# Substitutions in a minibinder against a Vibrio MarR-family regulator

The target is a DNA-binding transcriptional regulator of the MarR family from Vibrio.

Target sequence: MKSSSIERHIAHLSQCLRETITTQMAKQHISLSFFQGLILLHIGEFERCTAHDLVVQTKKDKAQITRLVNELIELKMVVREKSQQDKRQSLLSLTDEGIVLFAQIKQLRAEIKQQMTQGLSDGQQQQLQQWLGVMERNLSH

Starting minibinder: MSEFEYSRTEDGVTVFALEYKGYLVILLRDEKRYRPFLIPDFDPEKLREIAERYFERFREEVAQ

Predicted complex (target, then binder):
Amino acid sequence: MKSSSIERHIAHLSQCLRETITTQMAKQHISLSFFQGLILLHIGEFERCTAHDLVVQTKKDKAQITRLVNELIELKMVVREKSQQDKRQSLLSLTDEGIVLFAQIKQLRAEIKQQMTQGLSDGQQQQLQQWLGVMERNLSH
Amino acid sequence: MSEFEYSRTEDGVTVFALEYKGYLVILLRDEKRYRPFLIPDFDPEKLREIAERYFERFREEVAQ
């Protein structure tokens, strides 16, 4: 039997990863959806985060980003403040509760990364990351 | 994002520590419990020392 192609492996791995993250969030009593957790993680990773930054980073449309951000604000995980330079831009930041949850999600994702890369050396992981980057750039414009 | 992170797992007990915008975030867990701490105004050079103190206190409590 012929082995699966690269794009098929990537699709299967992405599904496995999403399911694993969702299961671990549930086990740790994190009451966020997968995408809410992803958005929270990205907000915490930016020094100055706007909704546009999230659209670019996640490849989700603006309406989806707006909905997810509003859900996180309602949950008291995120606050929105107007930019001093451009009052039409909003900056997103984490509340104290948001910071704790960000760190918890960061930790569980790091643990999953260690699990999924068992058997790969640091050099192999670095090379794999470079190859995935090439493929992402080829599919982006 | 800060480059200062620390984690340790021993006997089913885990500490995770992260510097975030001047805060030290400490997460302690075992199979049954989870305790987060958010600590303002810490000395970044002491991140590991502080995390290890929390870890050892939590390990002693779990062993009871």

All structures and binding outcomes here are computed predictions, not measurements.

## 1. V25K

Upon V25K, the complex is predicted to form far less readily. The binder's Val25, on strand 3, rests against target Ala103, whereas the lysine variant cannot be placed reliably on the target. A long, charged side chain probably fits poorly against this small nonpolar patch. The starting design remains the baseline.

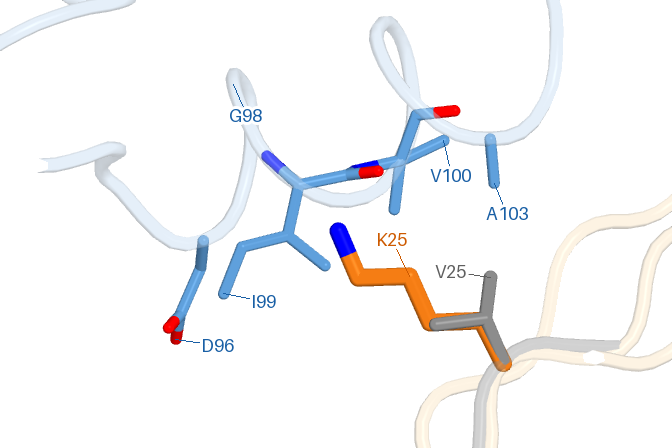
V25K overlaid on the earlier pose, with the old side chain gray, the new one orange and target residues, including Ile99, Val100 and Ala103, blue. Here and below, any dashes link polar atoms that lie close in one sampled model; only those that persist from model to model count as bonds in the text.

## 2. Y23F/R29E/Y34D/L38Y

In this binder, Y23F/R29E/Y34D/L38Y sharply reduces predicted binding, and no dependable pose emerges. In the baseline, binder Arg29 forms a salt bridge with target Glu111, and binder Tyr34 hydrogen-bonds to target Gln104. The binder's Leu38 lies against target Asp96, which binder Tyr23 only grazes. Placing an acid opposite Glu111 is a plausible liability, though it is not tested alone. The set is dropped.

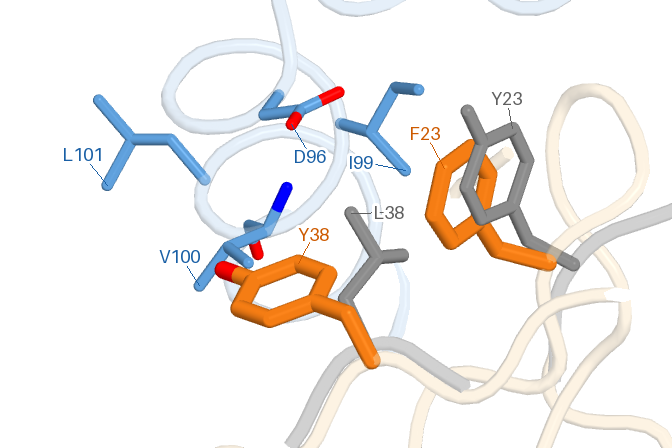
L38Y and Y23F overlaid on the earlier pose, near target Asp96, Ile99 and Val100.

## 3. E3F/Y23K

As for E3F/Y23K, the binder ends up with better predicted binding. Its loop residue Glu3 has no lasting contact, but phenylalanine there packs against target Phe102 and Lys106. On strand 3, binder Lys23 turns a glancing contact with target Asp96 into a salt bridge.

The pose shifts, bringing binder Phe4 onto target Gln107, while binder Glu5 and Leu18 lose target Lys106. Either the aromatic packing or the charge pair could account for the gain. Both substitutions enter the baseline.

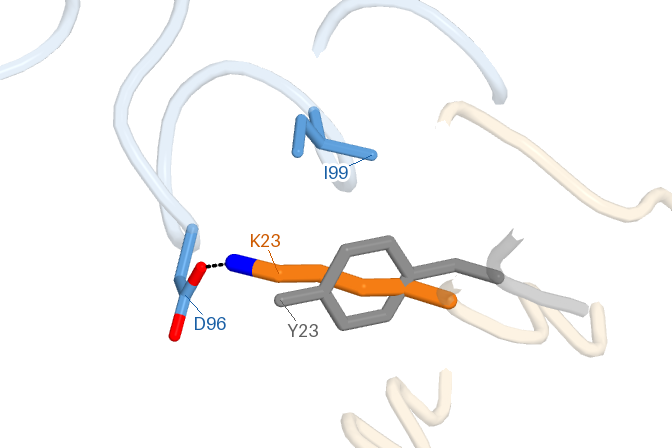
Y23K beside target Asp96 and Ile99.

## 4. F3E/L27V

For binding to the target, F3E/L27V is predicted to be detrimental. Restoring glutamate at binder position 3 removes the packing on target Phe102 and Lys106. On strand 3, the shorter Val27 keeps target Gln104 but no longer reaches Ala103. Binder Glu5 regains its salt bridge with target Lys106, evidently without making up the difference. The cost cannot be divided between the substitutions, and neither is kept.

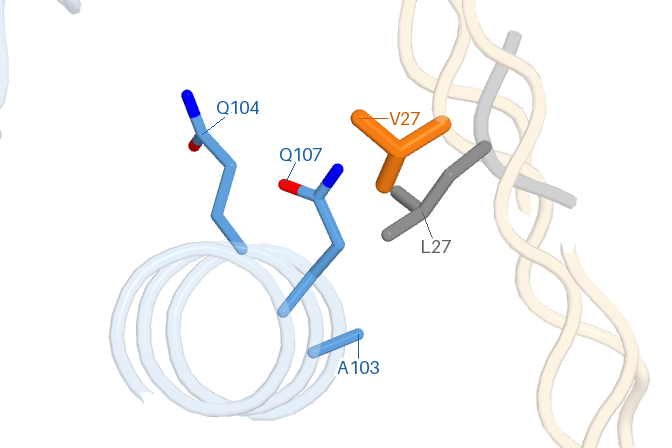
L27V near target Ala103, Gln104 and Gln107.

## 5. F16Y/L27W

Upon F16Y/L27W, the modelled complex forms about as readily as before. Binder Tyr16, on strand 2, keeps the contact with target Gln107 and adds Ala103, while binder Trp27 gives up Ala103 and stays on target Gln104. The pose moves, and binder Leu18 and Val25 pick up target Phe102 and Ile99, respectively. The sheet seems to accommodate the extra bulk by redistributing its contacts. The baseline stands.

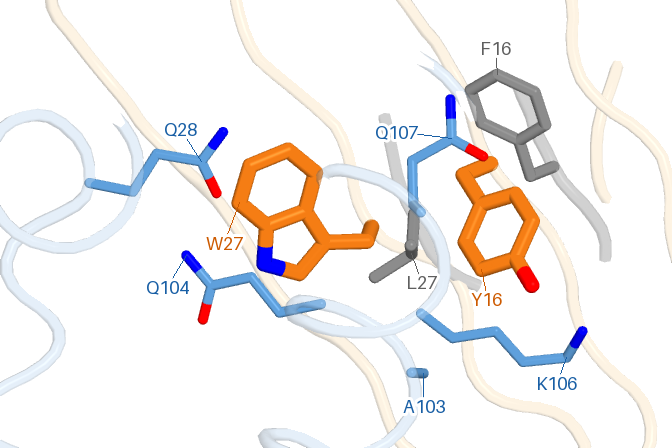
L27W and F16Y near target Ala103, Gln104, Lys106 and Gln107.

## 6. F3W/K23Y/R33G/Y34Q

F3W/K23Y/R33G/Y34Q greatly reduces computed binding. Binder Trp3 touches target Lys106 but misses Phe102. Binder Tyr23 trades the salt bridge with target Asp96 for a hydrogen bond and some packing on Ile99, and binder Gly33 loses a faint contact with target Gln28.

On strand 4, the baseline's Tyr34 reaches target Gln28, Gln107, Leu108 and Glu111, whereas glutamine only brushes Gln28 and Gln104. With so much altered, no single loss can be blamed, and the variant is discarded.

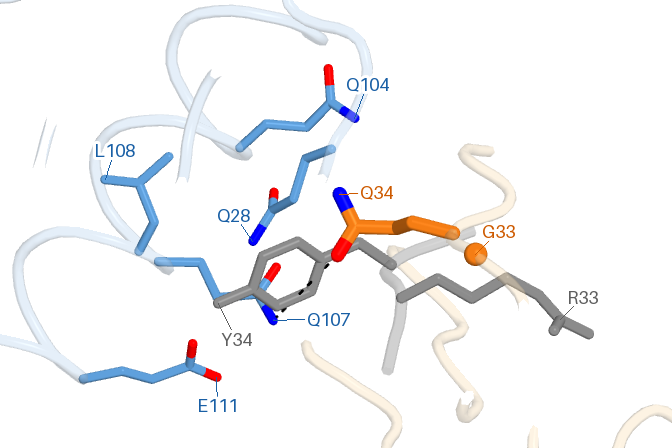
Y34Q and R33G near target Gln28, Gln107, Leu108 and Glu111.

## 7. R29E/R33L/Y34S/L38H

With R29E/R33L/Y34S/L38H, the binder ends up binding much worse in the prediction. Its Glu29 cannot maintain the salt bridge to target Glu111, and its Leu33 and Ser34 make no stable contact. Binder His38 adds a hydrogen bond to target Asp96, but in the shifted pose binder Lys23 loses its salt bridge to that residue. As in variant 2, reversing the charge at position 29 is a suspect, though again in company. Nothing carries forward.

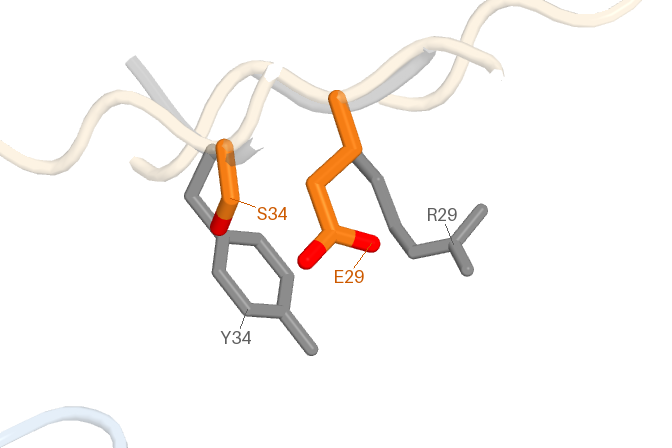
Y34S and R29E, with the old binder overlaid on the new pose and no target residue close enough to draw.

## 8. M1L/Y20N/K21H/K23L

For predicted binding, M1L/Y20N/K21H/K23L is highly detrimental, leaving no trustworthy pose. The baseline's Tyr20, on strand 2, hydrogen-bonds to the backbone of target Gly44 and packs against Leu94, Ile99 and Phe102. Asparagine is probably too short and polar to fill that site. Leucine at binder position 23 also cannot pair with target Asp96, while binder Met1 and Lys21 have little contact to lose. The baseline is retained.

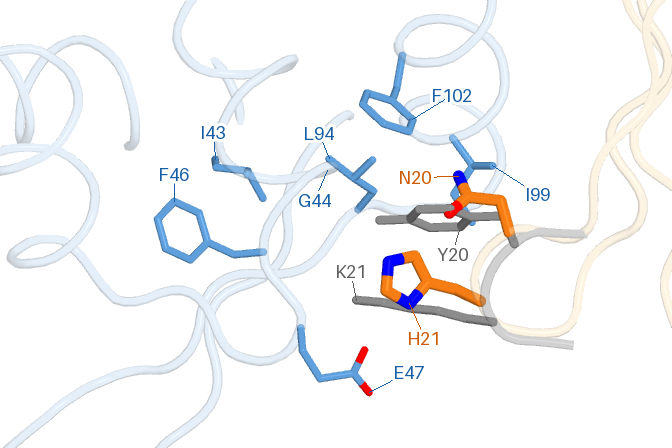
Y20N and K21H overlaid on the earlier pose, near target Gly44, Phe46, Glu47, Ile99 and Phe102.

## 9. E19D/K21R/Y34S/P36E

Upon E19D/K21R/Y34S/P36E, the complex is expected to form more readily. In the binder's loop, Lys21 only skims target Phe46 and Glu47, whereas arginine hydrogen-bonds to the backbone of target Gly44 and Phe46 and lies against Glu47. Its guanidinium group is well suited to exposed backbone carbonyls. On strand 4, binder Glu36 keeps the proline's contact with target Val100 and now hydrogen-bonds to Gln104. Binder Leu18 also gains target Phe102 and Lys106.

Neither Asp19 nor Ser34 of the binder holds a contact, so the extensive interactions of Tyr34 are dispensable in this setting. The whole set joins the baseline, with credit unresolved.

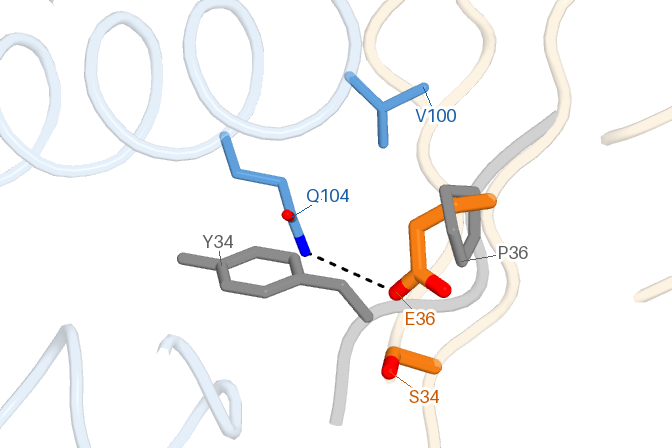
Y34S and P36E near target Val100 and Gln104, with the old binder overlaid on the new pose.

## 10. L38A

In this binder, L38A reduces predicted binding. Its Leu38, on strand 4, spans target Asp96, Ile99 and Val100, but alanine reaches only Asp96. Binder Leu18 also lets go of target Phe102, Ala103 and Lys106, while binder Phe3 and Phe4 move onto Ala103. This single substitution suggests that leucine's nonpolar bulk helps seat the sheet on the target helix. Leu38 stays.

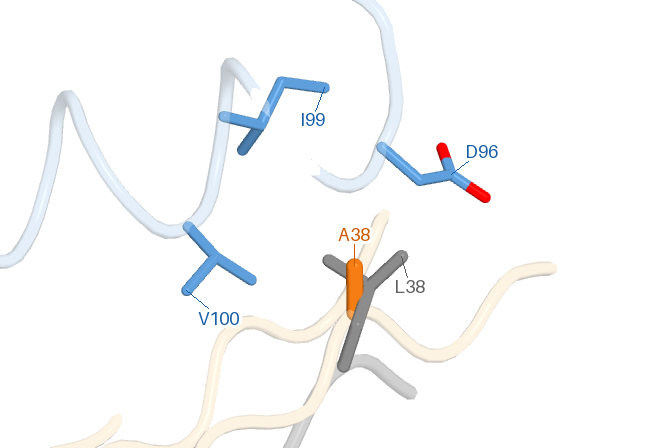
L38A beside target Asp96, Ile99 and Val100.

## 11. L18F/R21D

As for L18F/R21D, modelled binding ends up far worse. On strand 2, binder Phe18 retains target Phe102 but loses the leucine's contacts with Ala103 and Lys106. Binder Asp21 loses all of the arginine's contacts: a carboxylate cannot donate hydrogen bonds to backbone carbonyls, and target Glu47 may repel it. Either change could be costly, and both are rejected.

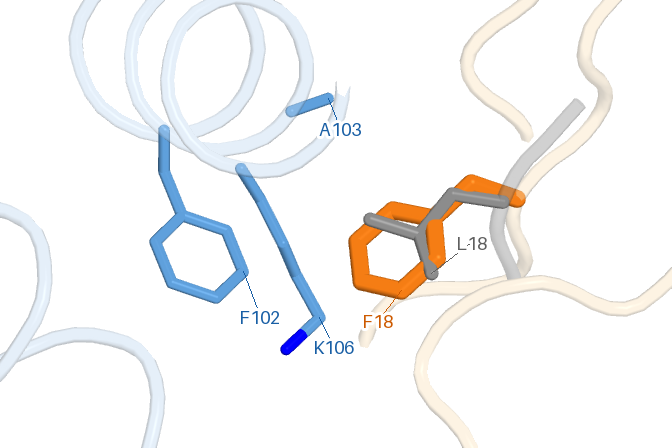
L18F beside target Phe102, Ala103 and Lys106.

## 12. F16I/Y20K

For binding, F16I/Y20K is computed to be strongly detrimental. Binder Ile16 still meets target Gln107. Binder Lys20 preserves the hydrogen bond to target Gly44 and the contact with Ile99, but loses Leu94 and Phe102, and neighboring Arg21 loses its own bond to Gly44. Taken with variant 8, this suggests that position 20 needs the ring's packing as well as a donor, although neither variant isolates it. The baseline is unchanged.

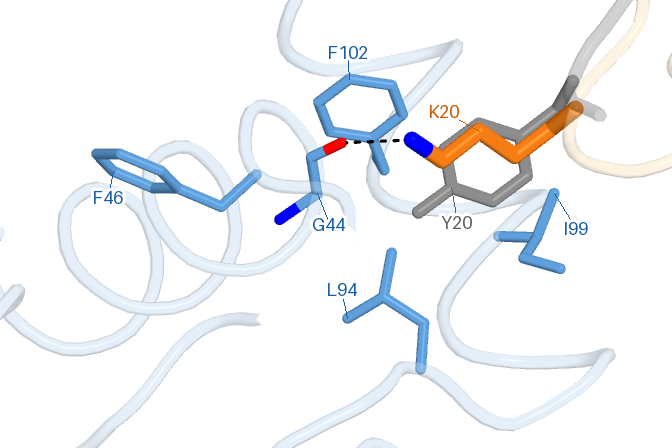
Y20K among target Gly44, Leu94, Ile99 and Phe102.

## 13. E10V

Upon E10V, the complex is predicted to form about as readily. Neither glutamate nor valine at this strand 1 position of the binder engages the target. Binder Tyr20 slips off target Leu94 and binder Val25 off target Val100 without evident cost, so those contacts appear marginal. Glu10 is kept.

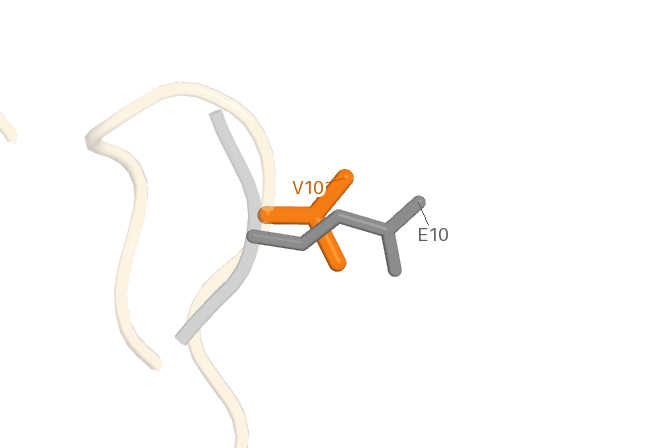
E10V, with no target residue close enough to draw.

## 14. F3Y

F3Y does not appreciably alter predicted binding. Binder Phe3 packs against target Phe102, while tyrosine makes no persistent contact. Losing this packing therefore costs little in the current baseline, which cautions against crediting Phe3 alone for the gain in variant 3. The phenylalanine remains.

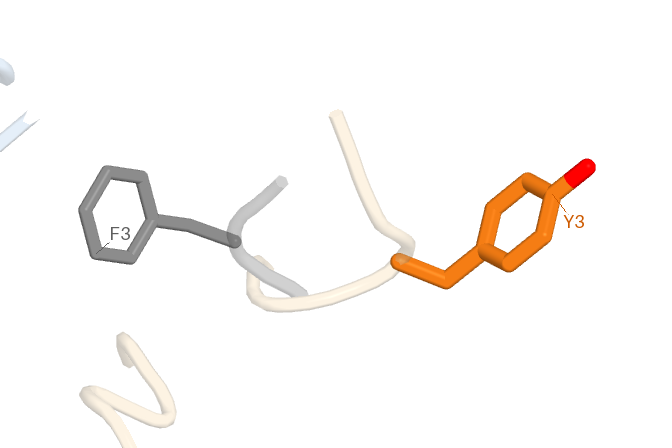
F3Y, with the old binder overlaid on the new pose and no target residue within drawing range.

## 15. F3E/K23E/D30S/S34F

With F3E/K23E/D30S/S34F, the binder is expected to end up binding much worse. Its Glu23 puts a negative charge beside target Asp96, replacing a salt bridge with likely repulsion. Binder Glu3 loses target Phe102, binder Ser30 stays out of contact, and binder Phe34 gains packing on target Gln104, to which binder Glu36 no longer hydrogen-bonds. The charge reversal is the clearest suspect, though not proven. The set is dropped.

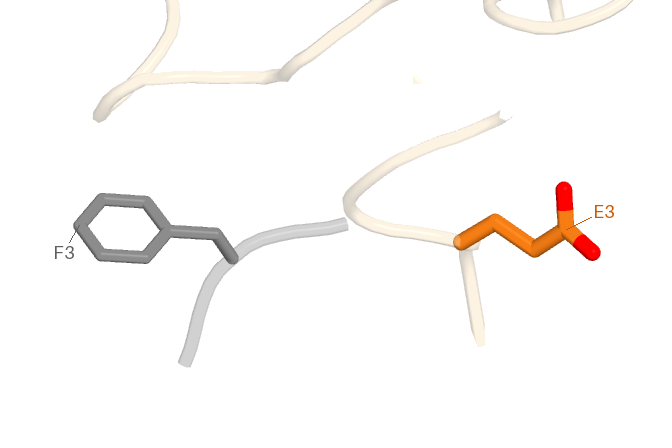
F3E, with the old binder overlaid on the new pose and no target residue near enough to show.

## 16. L47F

For binding to the target, L47F is predicted to be beneficial. Position 47 lies in the binder's helix, and neither side chain has a steady contact with the target. Elsewhere, binder Arg21 and Glu36 lose their hydrogen bonds to target Phe46 and Gln104, respectively, so the contacts do not explain the gain. Altered packing within the binder is one possibility. Phe47 enters the baseline.

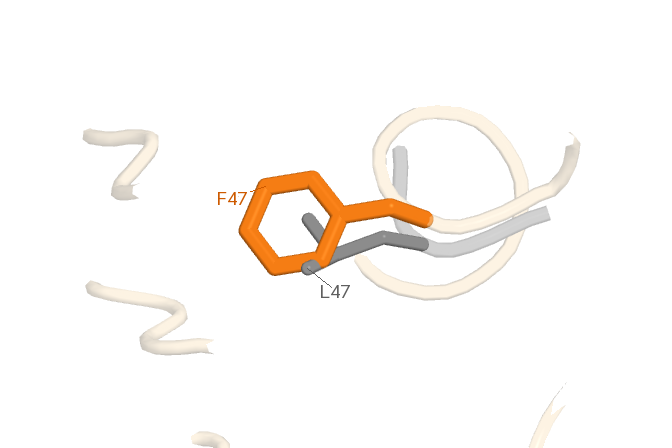
L47F, with no target residue close enough to draw.

## 17. F3N/L27F/E36N/L38A

Upon F3N/L27F/E36N/L38A, the modelled complex forms far less readily. Binder Asn3 loses target Glu45 and Phe102, and binder Phe27 keeps target Gln104 but gives up Ala103 and Gln107. Binder Asn36 still touches target Val100, while binder Ala38 leaves the interface. As with L38A alone, binder Leu18 loses target Ala103 and Lys106. Thinner packing along the target helix probably underlies the decline, and none of these is kept.

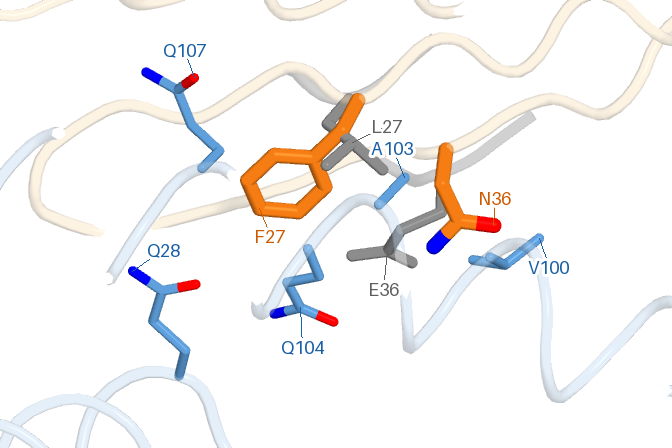
L27F and E36N near target Val100, Ala103, Gln104 and Gln107.

## 18. F4Q/E52D

In this binder, F4Q/E52D leaves computed binding essentially unaltered. Position 4, in a loop, and position 52, in the helix, have no sustained contact with the target before or after, which is consistent with their tolerance. The baseline stands.

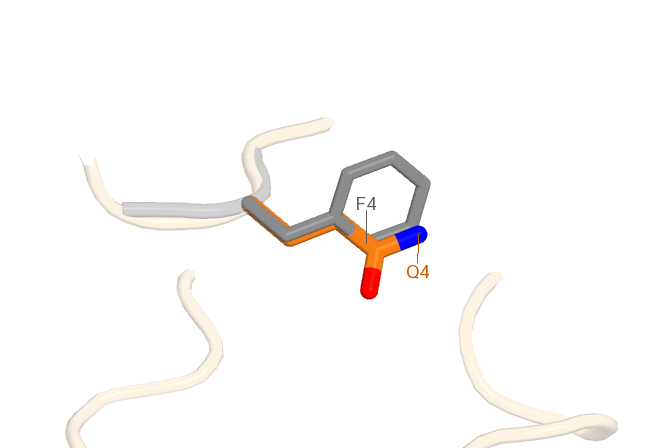
F4Q, with no target residue within drawing range.

## The resulting design

The best design is variant 16, carrying E3F/E19D/K21R/Y23K/Y34S/P36E/L47F. It is predicted to bind far better than the starting design, with a confidently modelled interface.

Final sequence: MSFFEYSRTEDGVTVFALDYRGKLVILLRDEKRSREFLIPDFDPEKFREIAERYFERFREEVAQ

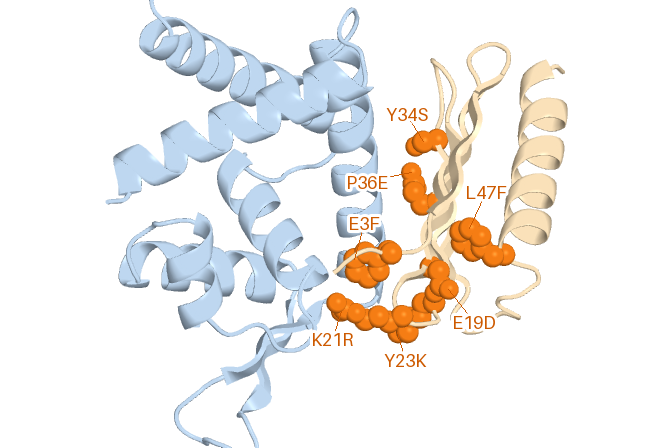
The final complex, with the target pale blue, the binder pale orange and side chains that differ from the start as orange spheres.

## What the predictions favor

The predictions favor a binder sheet with a nonpolar center laid across the target helix that runs from Asp96 to Glu111. The binder's Val25 faces target Val100 and Ala103, and its Leu38 sits by target Asp96. Single substitutions argue against lysine at the first and alanine at the second. Binder Phe16, Leu18 and Leu27 cover the stretch from target Phe102 to Gln107, with Tyr16 and Trp27 tolerated as a pair. Binder Tyr20 combines a ring against target Ile99 and Phe102 with a hydrogen bond to the Gly44 backbone.

Around this center, the models favor positive side chains on the binder: Arg21 by target Gly44 and Glu47, Lys23 opposite Asp96, and Arg29 opposite Glu111. Acids at these positions are best avoided, as are asparagine and lysine at position 20. Each appears only in variants with much weaker predicted binding, though always alongside other substitutions.

Binder positions 4, 10 and 52 tolerate the changes tried, position 3 accepts either aromatic residue Phe or Tyr, and position 34 need not touch the target. Phenylalanine is favored at binder position 47, for reasons the interface does not reveal.